# Shaping a nanobody against a BrnT family toxin

The target, a BrnT family toxin from Methylobacterium terrae: MGENETTEWADLKNARNVEQRGIDFADLADAFDGRFALVAEDSRQPYGERRFNMLVELGGVLLSITFTPRPPRNRIISARLASRKERRTYHARQQSS

The starting nanobody: QVQLQESGGGLVQAGGSLRLSCAASGSISSDDFMGWYRQAPGKQREFVAISNSSYIKYAGSVKGRFTISRDNAKNTVYLQMNSLEPEDTAVYYCNVRMLIRQYWGQGTQVTVSA

Computed backbone of the complex, before any changes:
Amino acid sequence: MGENETTEWADLKNARNVEQRGIDFADLADAFDGRFALVAEDSRQPYGERRFNMLVELGGVLLSITFTPRPPRNRIISARLASRKERRTYHARQQSS
Amino acid sequence: QVQLQESGGGLVQAGGSLRLSCAASGSISSDDFMGWYRQAPGKQREFVAISNSSYIKYAGSVKGRFTISRDNAKNTVYLQMNSLEPEDTAVYYCNVRMLIRQYWGQGTQVTVSA
């Protein structure tokens, strides 16, 4: 298990995410600092836990982060670049906020 | 928006007990997290305890001595602190966590004298 002040993760899942997508969960701590984000619950499967997808901009890059609350941290399950549709949704909501 | 008001802090001798309260205004669901952090002089704010309807967690340093509880009808969270030690001296902050948003109280001082 990796962790910092705001996030935690399974090391195997992080290693896969780095290999497949070039995104290290250790770099995502600021996603949860109160900045603008769009969050939706993912109830498409019975995960046995509540899972959420978050669209958030870090370092000029819009990311889609899947997480589950594990206070005092959030457990990161996966992270990827946002799709074109997700970027359009994010920017539309940001302008109206 | 959520506003938080702590109470119950004070001066107590080692071995004593205090009960902190935090009343929240605004809309809070039973799935939202309410909890407590503390900050001692010269140290970073640290986690103490947090709960919602299906989750409860304590920091290792307070487990067995502190008990978190909640009255959802009053939107109030409590921290029962037993067997207090001088190392528990800190400003205690109420925290509400709604997925990615957090709200903080202004803090209440707890001082434990030897």

In the starting complex, the binder's CDR3 rests on a hydrophobic patch formed by the target's Phe32, Val39, Phe52 and Met54. Nearby, the target's Pro69 ends a strand that leads into a loop carrying Pro71 and Pro72, and all three CDRs and the framework gather around these prolines.

Every structure here is a model, and every statement about binding is a prediction drawn from those models rather than a measurement. Residues are numbered sequentially along each chain, not by an antibody numbering scheme. Mutations are always in the binder, and each variant is built on and compared with the best design so far.

## The proline loop and its surroundings

What does Y55W/K57F/I100V do? In CDR2, Tyr55 lies against the target's Pro71 and hydrogen-bonds to its backbone, while Lys57 only grazes Pro71 and Pro72. In CDR3, Ile100 sits on the target's Phe32, Val39 and Met54. Predicted affinity is lower, and the variant has no reliable placement. Losing the tyrosine hydroxyl or shortening residue 100 could each contribute.

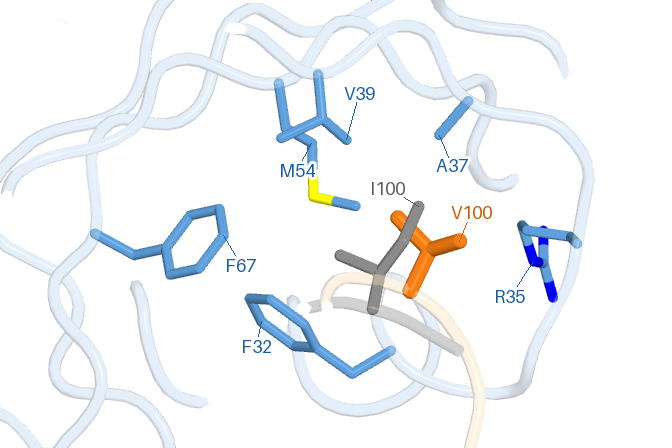
I100V near the target's Phe32, Val39, Met54 and Phe67, with the old side chain gray, the new one orange and target residues blue. Here and below, any dashes link polar atoms that lie close in one sampled model; only those that persist from model to model count as bonds in the text.

How does D31S/Y55K/K57L fare? It changes the same CDR2 pair beside the target's prolines, plus Asp31 in CDR1, which forms a salt bridge with the target's Arg50. The combination is computed to be unfavorable, and its position on the target is uncertain. Serine has no charge to pair with arginine, and lysine lacks a flat face to lay against proline.

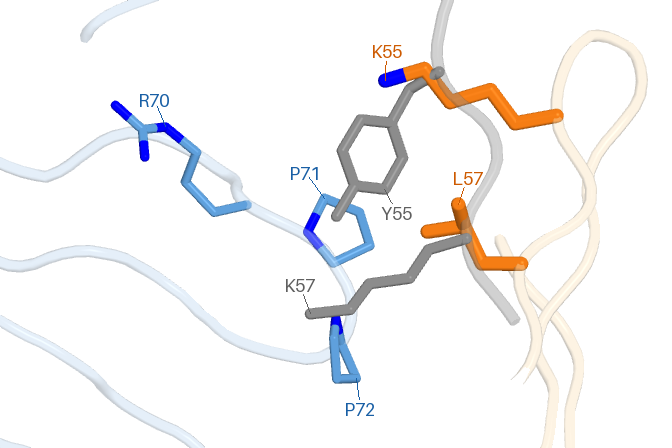
Y55K and K57L beside the target's Arg70, Pro71 and Pro72.

What about D31G/F33M/K57G? Along with the salt-bridging Asp31 and the peripheral Lys57, this replaces Phe33 of CDR1, which contacts the target's Pro69 and Pro71. Predicted affinity falls, with no dependable model of the complex. Two glycines may loosen the binder's loops, and methionine gives up the aromatic surface that often suits proline.

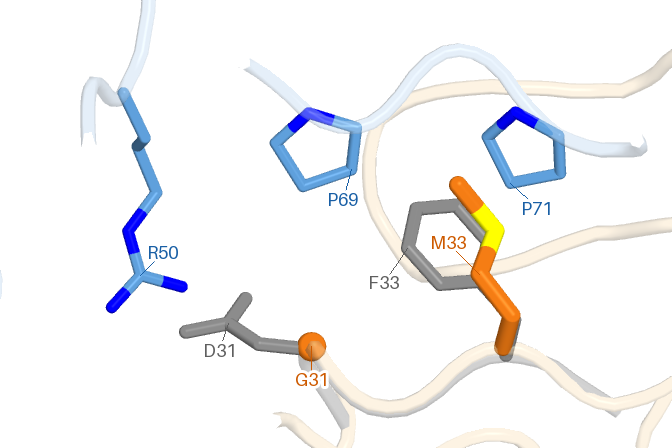
D31G and F33M, overlaid on the earlier design's pose, with the target's Arg50, Pro69 and Pro71.

How does D31N/F33W/I100T compare? Asp31 pairs with the target's Arg50, Phe33 meets its prolines, and Ile100 covers its hydrophobic patch. This set is computed to be unfavorable, and no clear binding mode emerges. Threonine would bring a hydroxyl into nonpolar surroundings, although the lost charge or the bulkier ring could matter as much.

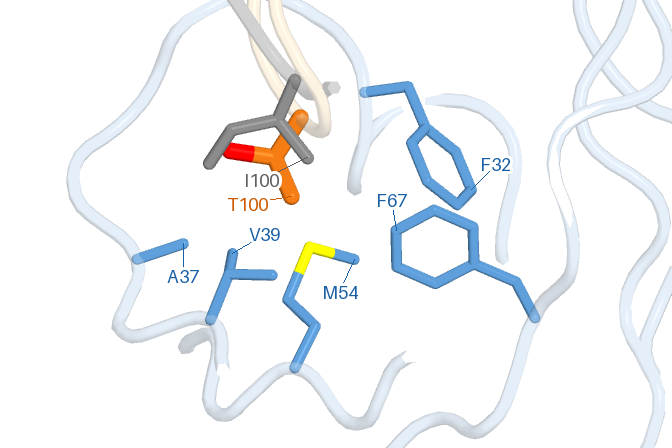
I100T among the target's Phe32, Val39, Met54 and Phe67.

What happens with F33R/Y55P/R97H? Phe33 and Tyr55 both lean on the target's Pro71, and Arg97 in CDR3 lies against its Pro72 and hydrogen-bonds to that residue's backbone. The variant has lower predicted affinity and cannot be placed with confidence. Removing two aromatic rings at once plausibly leaves the proline loop poorly held.

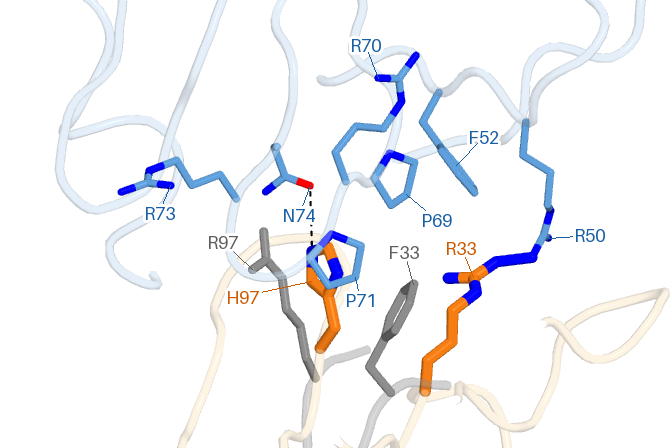
F33R and R97H near the target's Arg50, Pro69, Pro71 and Asn74.

And F33M/K57M/R97V? All three original residues border the target's prolines, Phe33 at Pro69 and Pro71, Arg97 at Pro72, and Lys57 only lightly. Predicted affinity is lower, and the contacts are unresolved. The replacements are all nonpolar, but valine has neither arginine's reach nor its hydrogen-bond donors, which may be part of the cost.

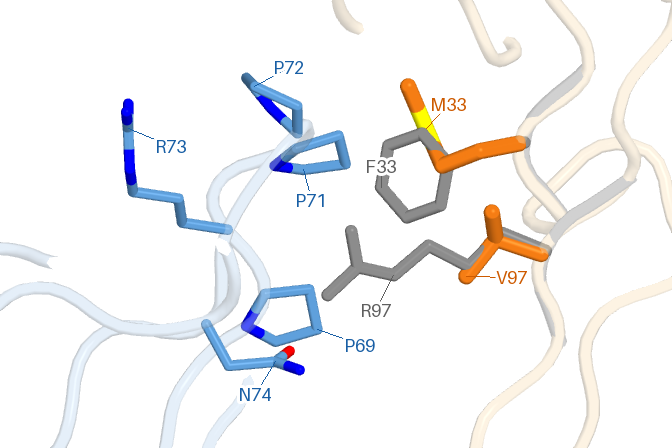
F33M and R97V, overlaid on the earlier design's pose, by the target's Pro69, Pro71 and Pro72.

## CDR3 between the prolines and the hydrophobic patch

What do the three aromatics of D31W/R97Y/I100Y do? They replace the binder's partners for the target's Arg50, Pro72 and hydrophobic patch, respectively. Together they are computed to be unfavorable, and the model does not settle on an arrangement. Crowding is possible, as is the loss of two polar interactions, but no single ring can be blamed.

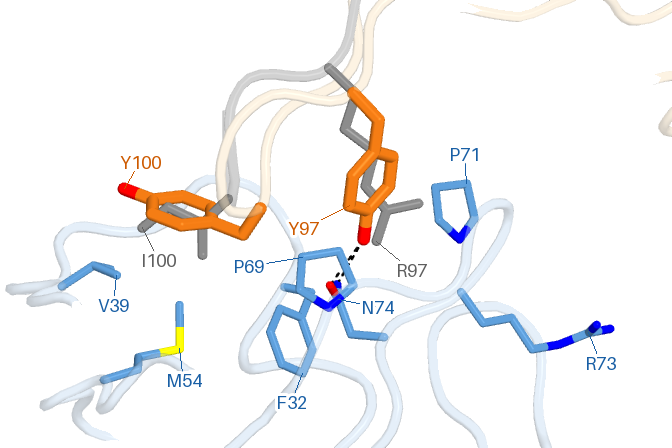
R97Y and I100Y with the target's Phe32, Val39, Met54, Pro71 and Asn74.

How does D31G/R97N/I100L fare at the same positions? Again, the original side chains supply the salt bridge, the hydrogen bond to the target's Pro72 and cover for the patch. Predicted affinity drops, with no trustworthy geometry to inspect. Asparagine may be too short for arginine's hydrogen bond, and leucine branches differently from isoleucine.

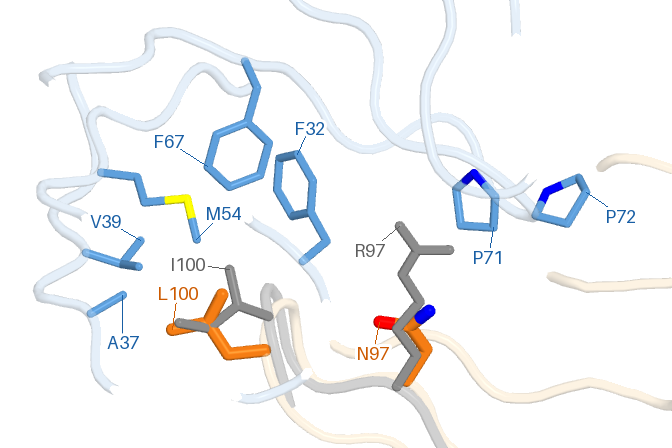
R97N and I100L with the target's Phe32, Val39, Met54, Pro71 and Pro72.

What does R97M do alone? Arg97 offers the target's Pro72 both a surface to rest on and a hydrogen bond. The mutation is computed to be unfavorable, leaving the binder's placement in doubt. Methionine keeps much of the length but cannot donate that bond, which suggests the bond matters in this setting.

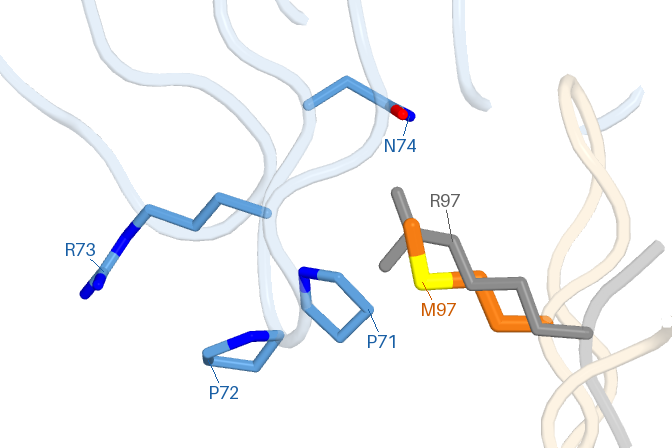
R97M beside the target's Pro71, Pro72, Arg73 and Asn74.

What about L99F alone? Leu99 in CDR3 nestles against the target's Val39 and Phe52. Predicted affinity is lower, and no reliable complex results. The rigid ring may not fit with CDR3 arranged as it is here. The starting nanobody remains the best design so far.

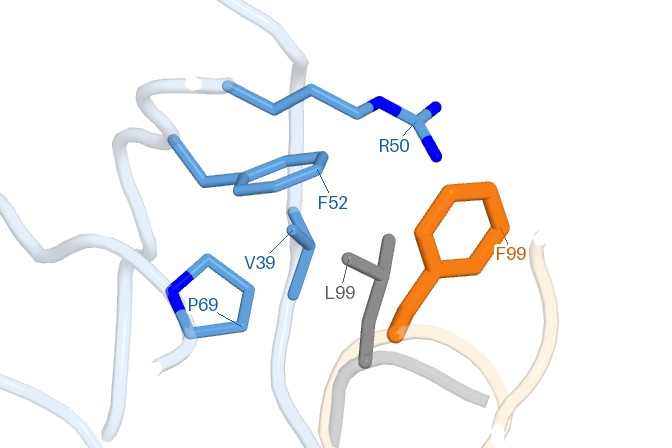
L99F near the target's Val39, Arg50, Phe52 and Pro69.

How does R97M/R101N/Q102H compare? Arg97 holds the target's Pro72, while its CDR3 neighbors Arg101 and Gln102 make no consistent contact. The combination is computed to be favorable and becomes the best design so far.

Met97 now lies along the target's Pro71, Pro72 and Arg73. His102 rests on the target's Thr6 and hydrogen-bonds to the backbones of its Phe32 and Pro72, while Asn101 brushes its Gly34. The interface also shifts. The binder's framework Arg45 forms a salt bridge with the target's Glu5, Ile50 reaches the target's Pro72, and Leu99 reaches its Phe67. Meanwhile, the binder's Asp31 loses its salt bridge, and Phe33 leaves the target's Pro69. Since R97M alone lowers predicted affinity, the gain appears to need one or both of the other mutations, perhaps because they reseat CDR3.

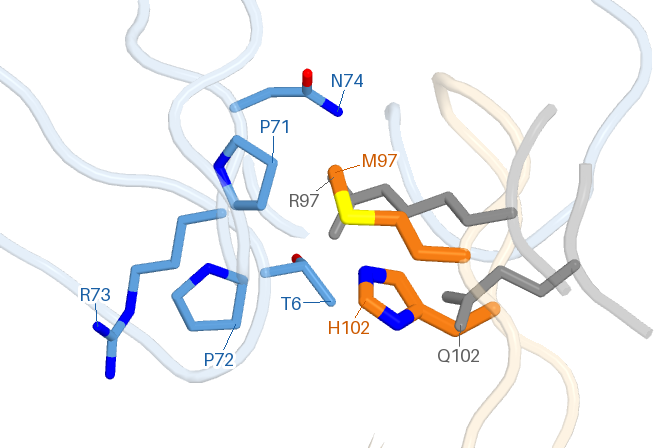
R97M and Q102H with the target's Thr6, Pro71, Pro72 and Arg73.

What does L99F do in this background? Leu99 now touches the target's Phe52 and Phe67, and its backbone hydrogen-bonds to the target's Asn74. Predicted affinity is higher, so Phe99 is carried forward.

The ring sits against the target's Val39 and Phe52, and the backbone bond to Asn74 passes to the binder's Ile100. Framework Tyr37 gains a hydrogen bond to the backbone of the target's Glu5, and Arg45 lies closer against that residue, although a few contacts with the target's Pro71 and Arg73 are lost. The same mutation thus has opposite predicted effects in two backgrounds, possibly because the altered CDR3 now has room for a ring.

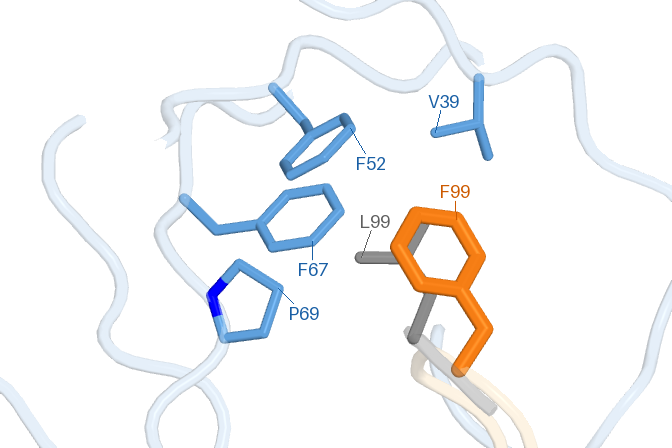
L99F with the target's Val39, Phe52, Phe67 and Pro69.

## CDR3 along the target's Thr6, Phe32 and Phe67

What follows from I100F/H102Y/Y103H? Ile100 contacts the target's Phe32, Met54 and Phe67. His102 touches the target's Thr6 and bonds to the backbones of its Phe32 and Pro72, and Tyr103 rests on its Gly34. Predicted affinity is higher, and this variant becomes the best design so far.

Phe100 keeps isoleucine's contacts, including the backbone bond to the target's Asn74, and adds its Val39. Tyr102 keeps histidine's interactions, adds a hydrogen bond to the backbone of the target's Thr6, and lies against its Phe32. His103 makes no lasting contact. The binder's Phe99 moves from the target's Val39 to Pro69, and Tyr37 switches its hydrogen bond from the target's Glu5 to Pro72. Fuller coverage by the two new rings is a plausible explanation, but none of the three mutations is isolated.

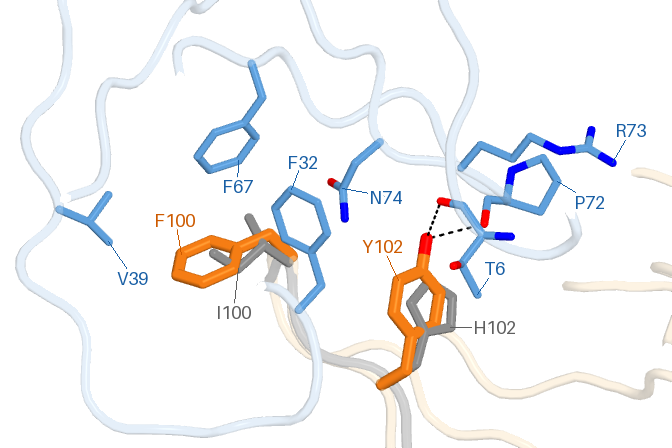
I100F and H102Y with the target's Thr6, Phe32, Val39, Phe67 and Pro72.

What is the effect of Y102R? Tyr102 lies against the target's Thr6 and Phe32 and hydrogen-bonds to the backbones of both and of Pro72. Predicted affinity is much lower, and the binder has no clear placement. Arginine can donate hydrogen bonds, but its flexible, charged side chain probably cannot fill this space as a ring does.

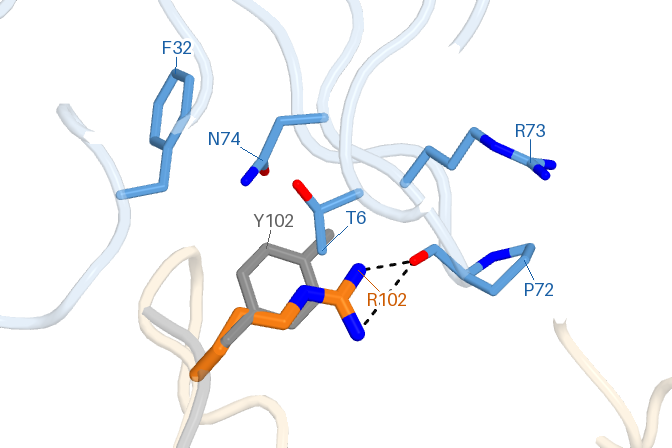
Y102R with the target's Thr6, Phe32, Pro72 and Asn74.

How does Y55F/N101D/Y102D fare? Tyr55 contacts the target's Pro71 and bonds to its backbone, Asn101 does likewise at the target's Gly34, and Tyr102 links its Thr6, Phe32 and Pro72. The set is computed to be strongly unfavorable, with no dependable structure. It removes hydrogen-bond donors at all three positions and may put two negative charges near backbone carbonyls and the target's Asp33.

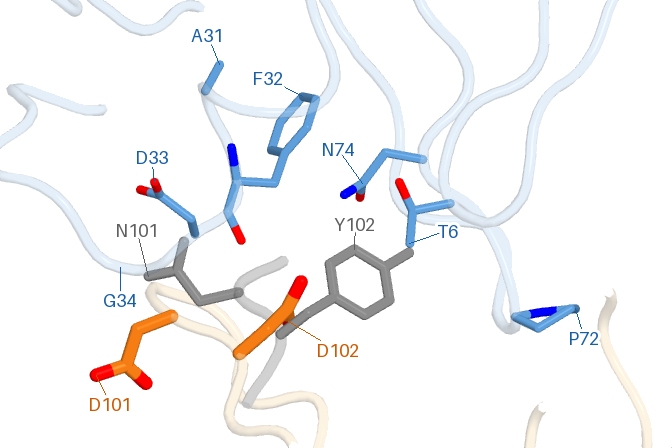
N101D and Y102D, overlaid on the earlier design's pose, near the target's Thr6, Phe32, Asp33 and Gly34.

What about F100W/N101F/Y102H? Phe100 covers the target's Phe32, Val39, Met54 and Phe67, Asn101 bonds to its Gly34, and Tyr102 bridges its Thr6, Phe32 and Pro72. Predicted affinity falls sharply.

Here the new contacts can be read. Trp100 trades the target's Met54 for Phe52, while the binder's Phe99 loses the target's Phe52 and Pro69. Phe101 touches the target's Phe32, Gly34 and Met54 but lacks asparagine's hydrogen bond. His102 gives up the bond to the target's Thr6 and the ring contact with its Phe32. The larger side chains may displace Phe99, and the lost hydrogen bonds may add to the cost.

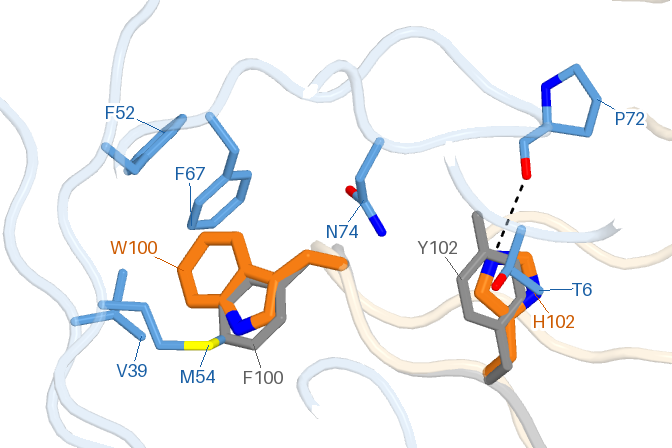
F100W and Y102H with the target's Thr6, Val39, Phe52, Met54 and Phe67.

What does F100L do alone? Phe100 spans the hydrophobic patch, with its backbone bonded to the target's Asn74. The mutation is computed to be highly unfavorable, and the binding mode becomes uncertain. Leucine is also nonpolar, so the size and flat shape of the ring probably matter beyond hydrophobicity.

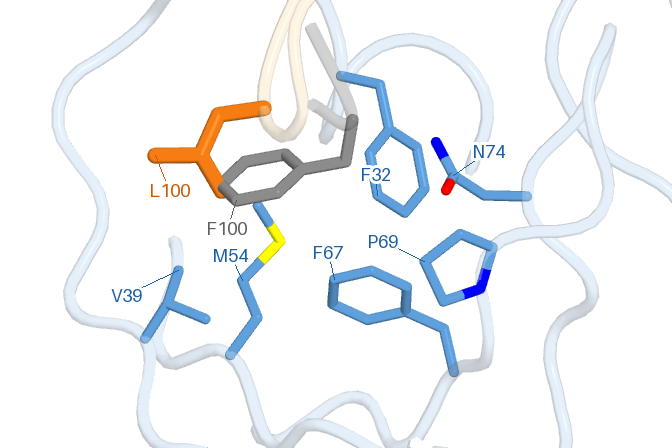
F100L among the target's Phe32, Val39, Met54 and Phe67.

How does I50M/F99Q/F100S compare? Ile50 in CDR2 touches the target's Pro72, Phe99 meets its Phe52 and Pro69, and Phe100 occupies the patch. The variant has far lower predicted affinity and no reliable position on the target. Two polar replacements likely leave the hydrophobic surface uncovered, and the effect of Met50 cannot be separated from theirs.

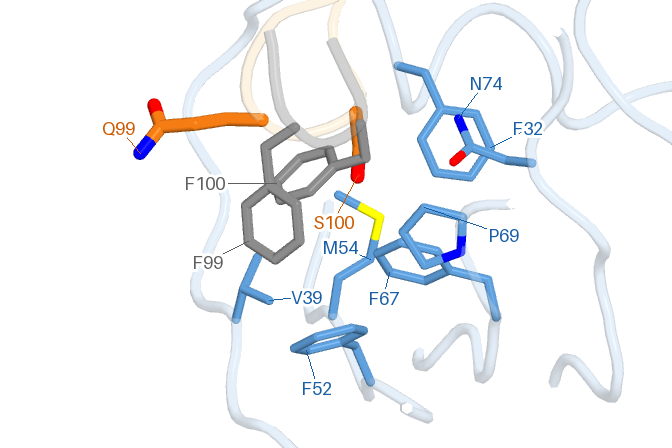
F99Q and F100S, overlaid on the earlier design's pose, with the target's Phe32, Val39, Phe52 and Phe67.

And I50H/F100L/Y102M? Ile50 rests on the target's Pro72, while Phe100 and Tyr102 both contact its Phe32. Predicted affinity is much lower, and the model offers no firm contacts. F100L causes a large drop alone and could account for this one, though methionine also lacks tyrosine's ring and hydroxyl.

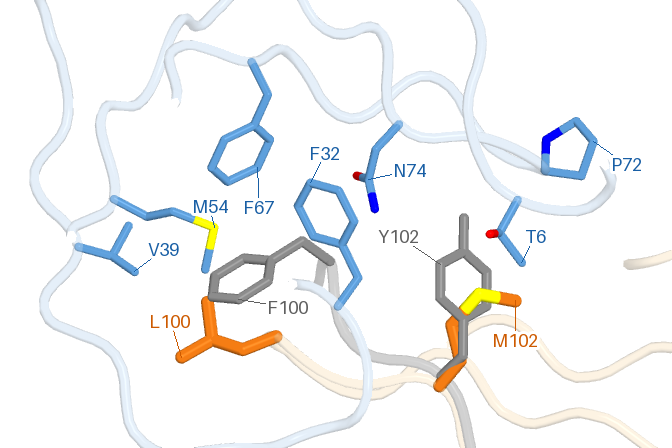
F100L and Y102M, overlaid on the earlier design's pose, with the target's Thr6, Phe32, Phe67 and Pro72.

## The whole interface

The best design overall carries R97M/L99F/I100F/R101N/Q102Y/Y103H, all in CDR3: QVQLQESGGGLVQAGGSLRLSCAASGSISSDDFMGWYRQAPGKQREFVAISNSSYIKYAGSVKGRFTISRDNAKNTVYLQMNSLEPEDTAVYYCNVMMFFNYHWGQGTQVTVSA

Its predicted affinity is far higher than that of the starting nanobody, and the modelled interface is moderately confident.

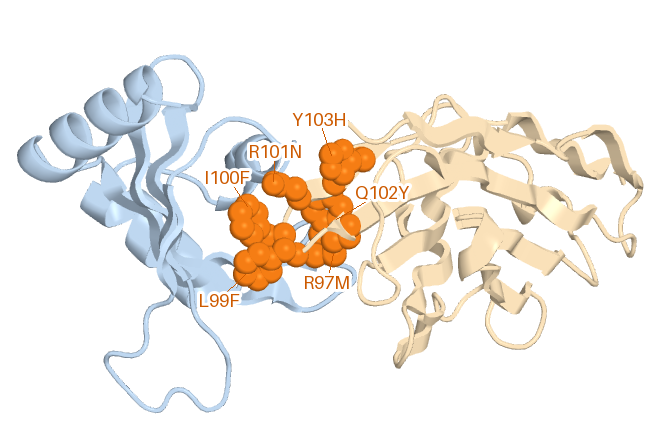
The final complex, with the target pale blue, the binder pale orange and side chains that differ from the start as orange spheres.

The predictions favor an interface carried by CDR3. They support phenylalanine at binder position 99, against the target's Phe52 and Pro69, and at 100, over its Phe32, Val39, Met54 and Phe67. At 102 they favor tyrosine, a ring that can also hydrogen-bond to the target's backbone. Asn101 supplies a small polar partner for the target's Gly34, though it is never tested alone. Met97 and Phe99 are favored only alongside the changes at 101 and 102.

Around this core, the binder's Phe33, Phe47, Ile50 and Tyr55 give the target's Pro71 and Pro72 aromatic or aliphatic surfaces. Framework Arg45 pairs with the target's Glu5, Tyr37 bonds to the backbone of its Pro72, and Trp104 covers its Thr6.

The clearest things to avoid, by these predictions, are leucine at 100 and arginine at 102. Combined mutations also argue, less directly, against polar residues at 99 and 100, acidic residues at 101 and 102, extra bulk at 100 and 101, and stripping the aromatic rings from around the proline loop.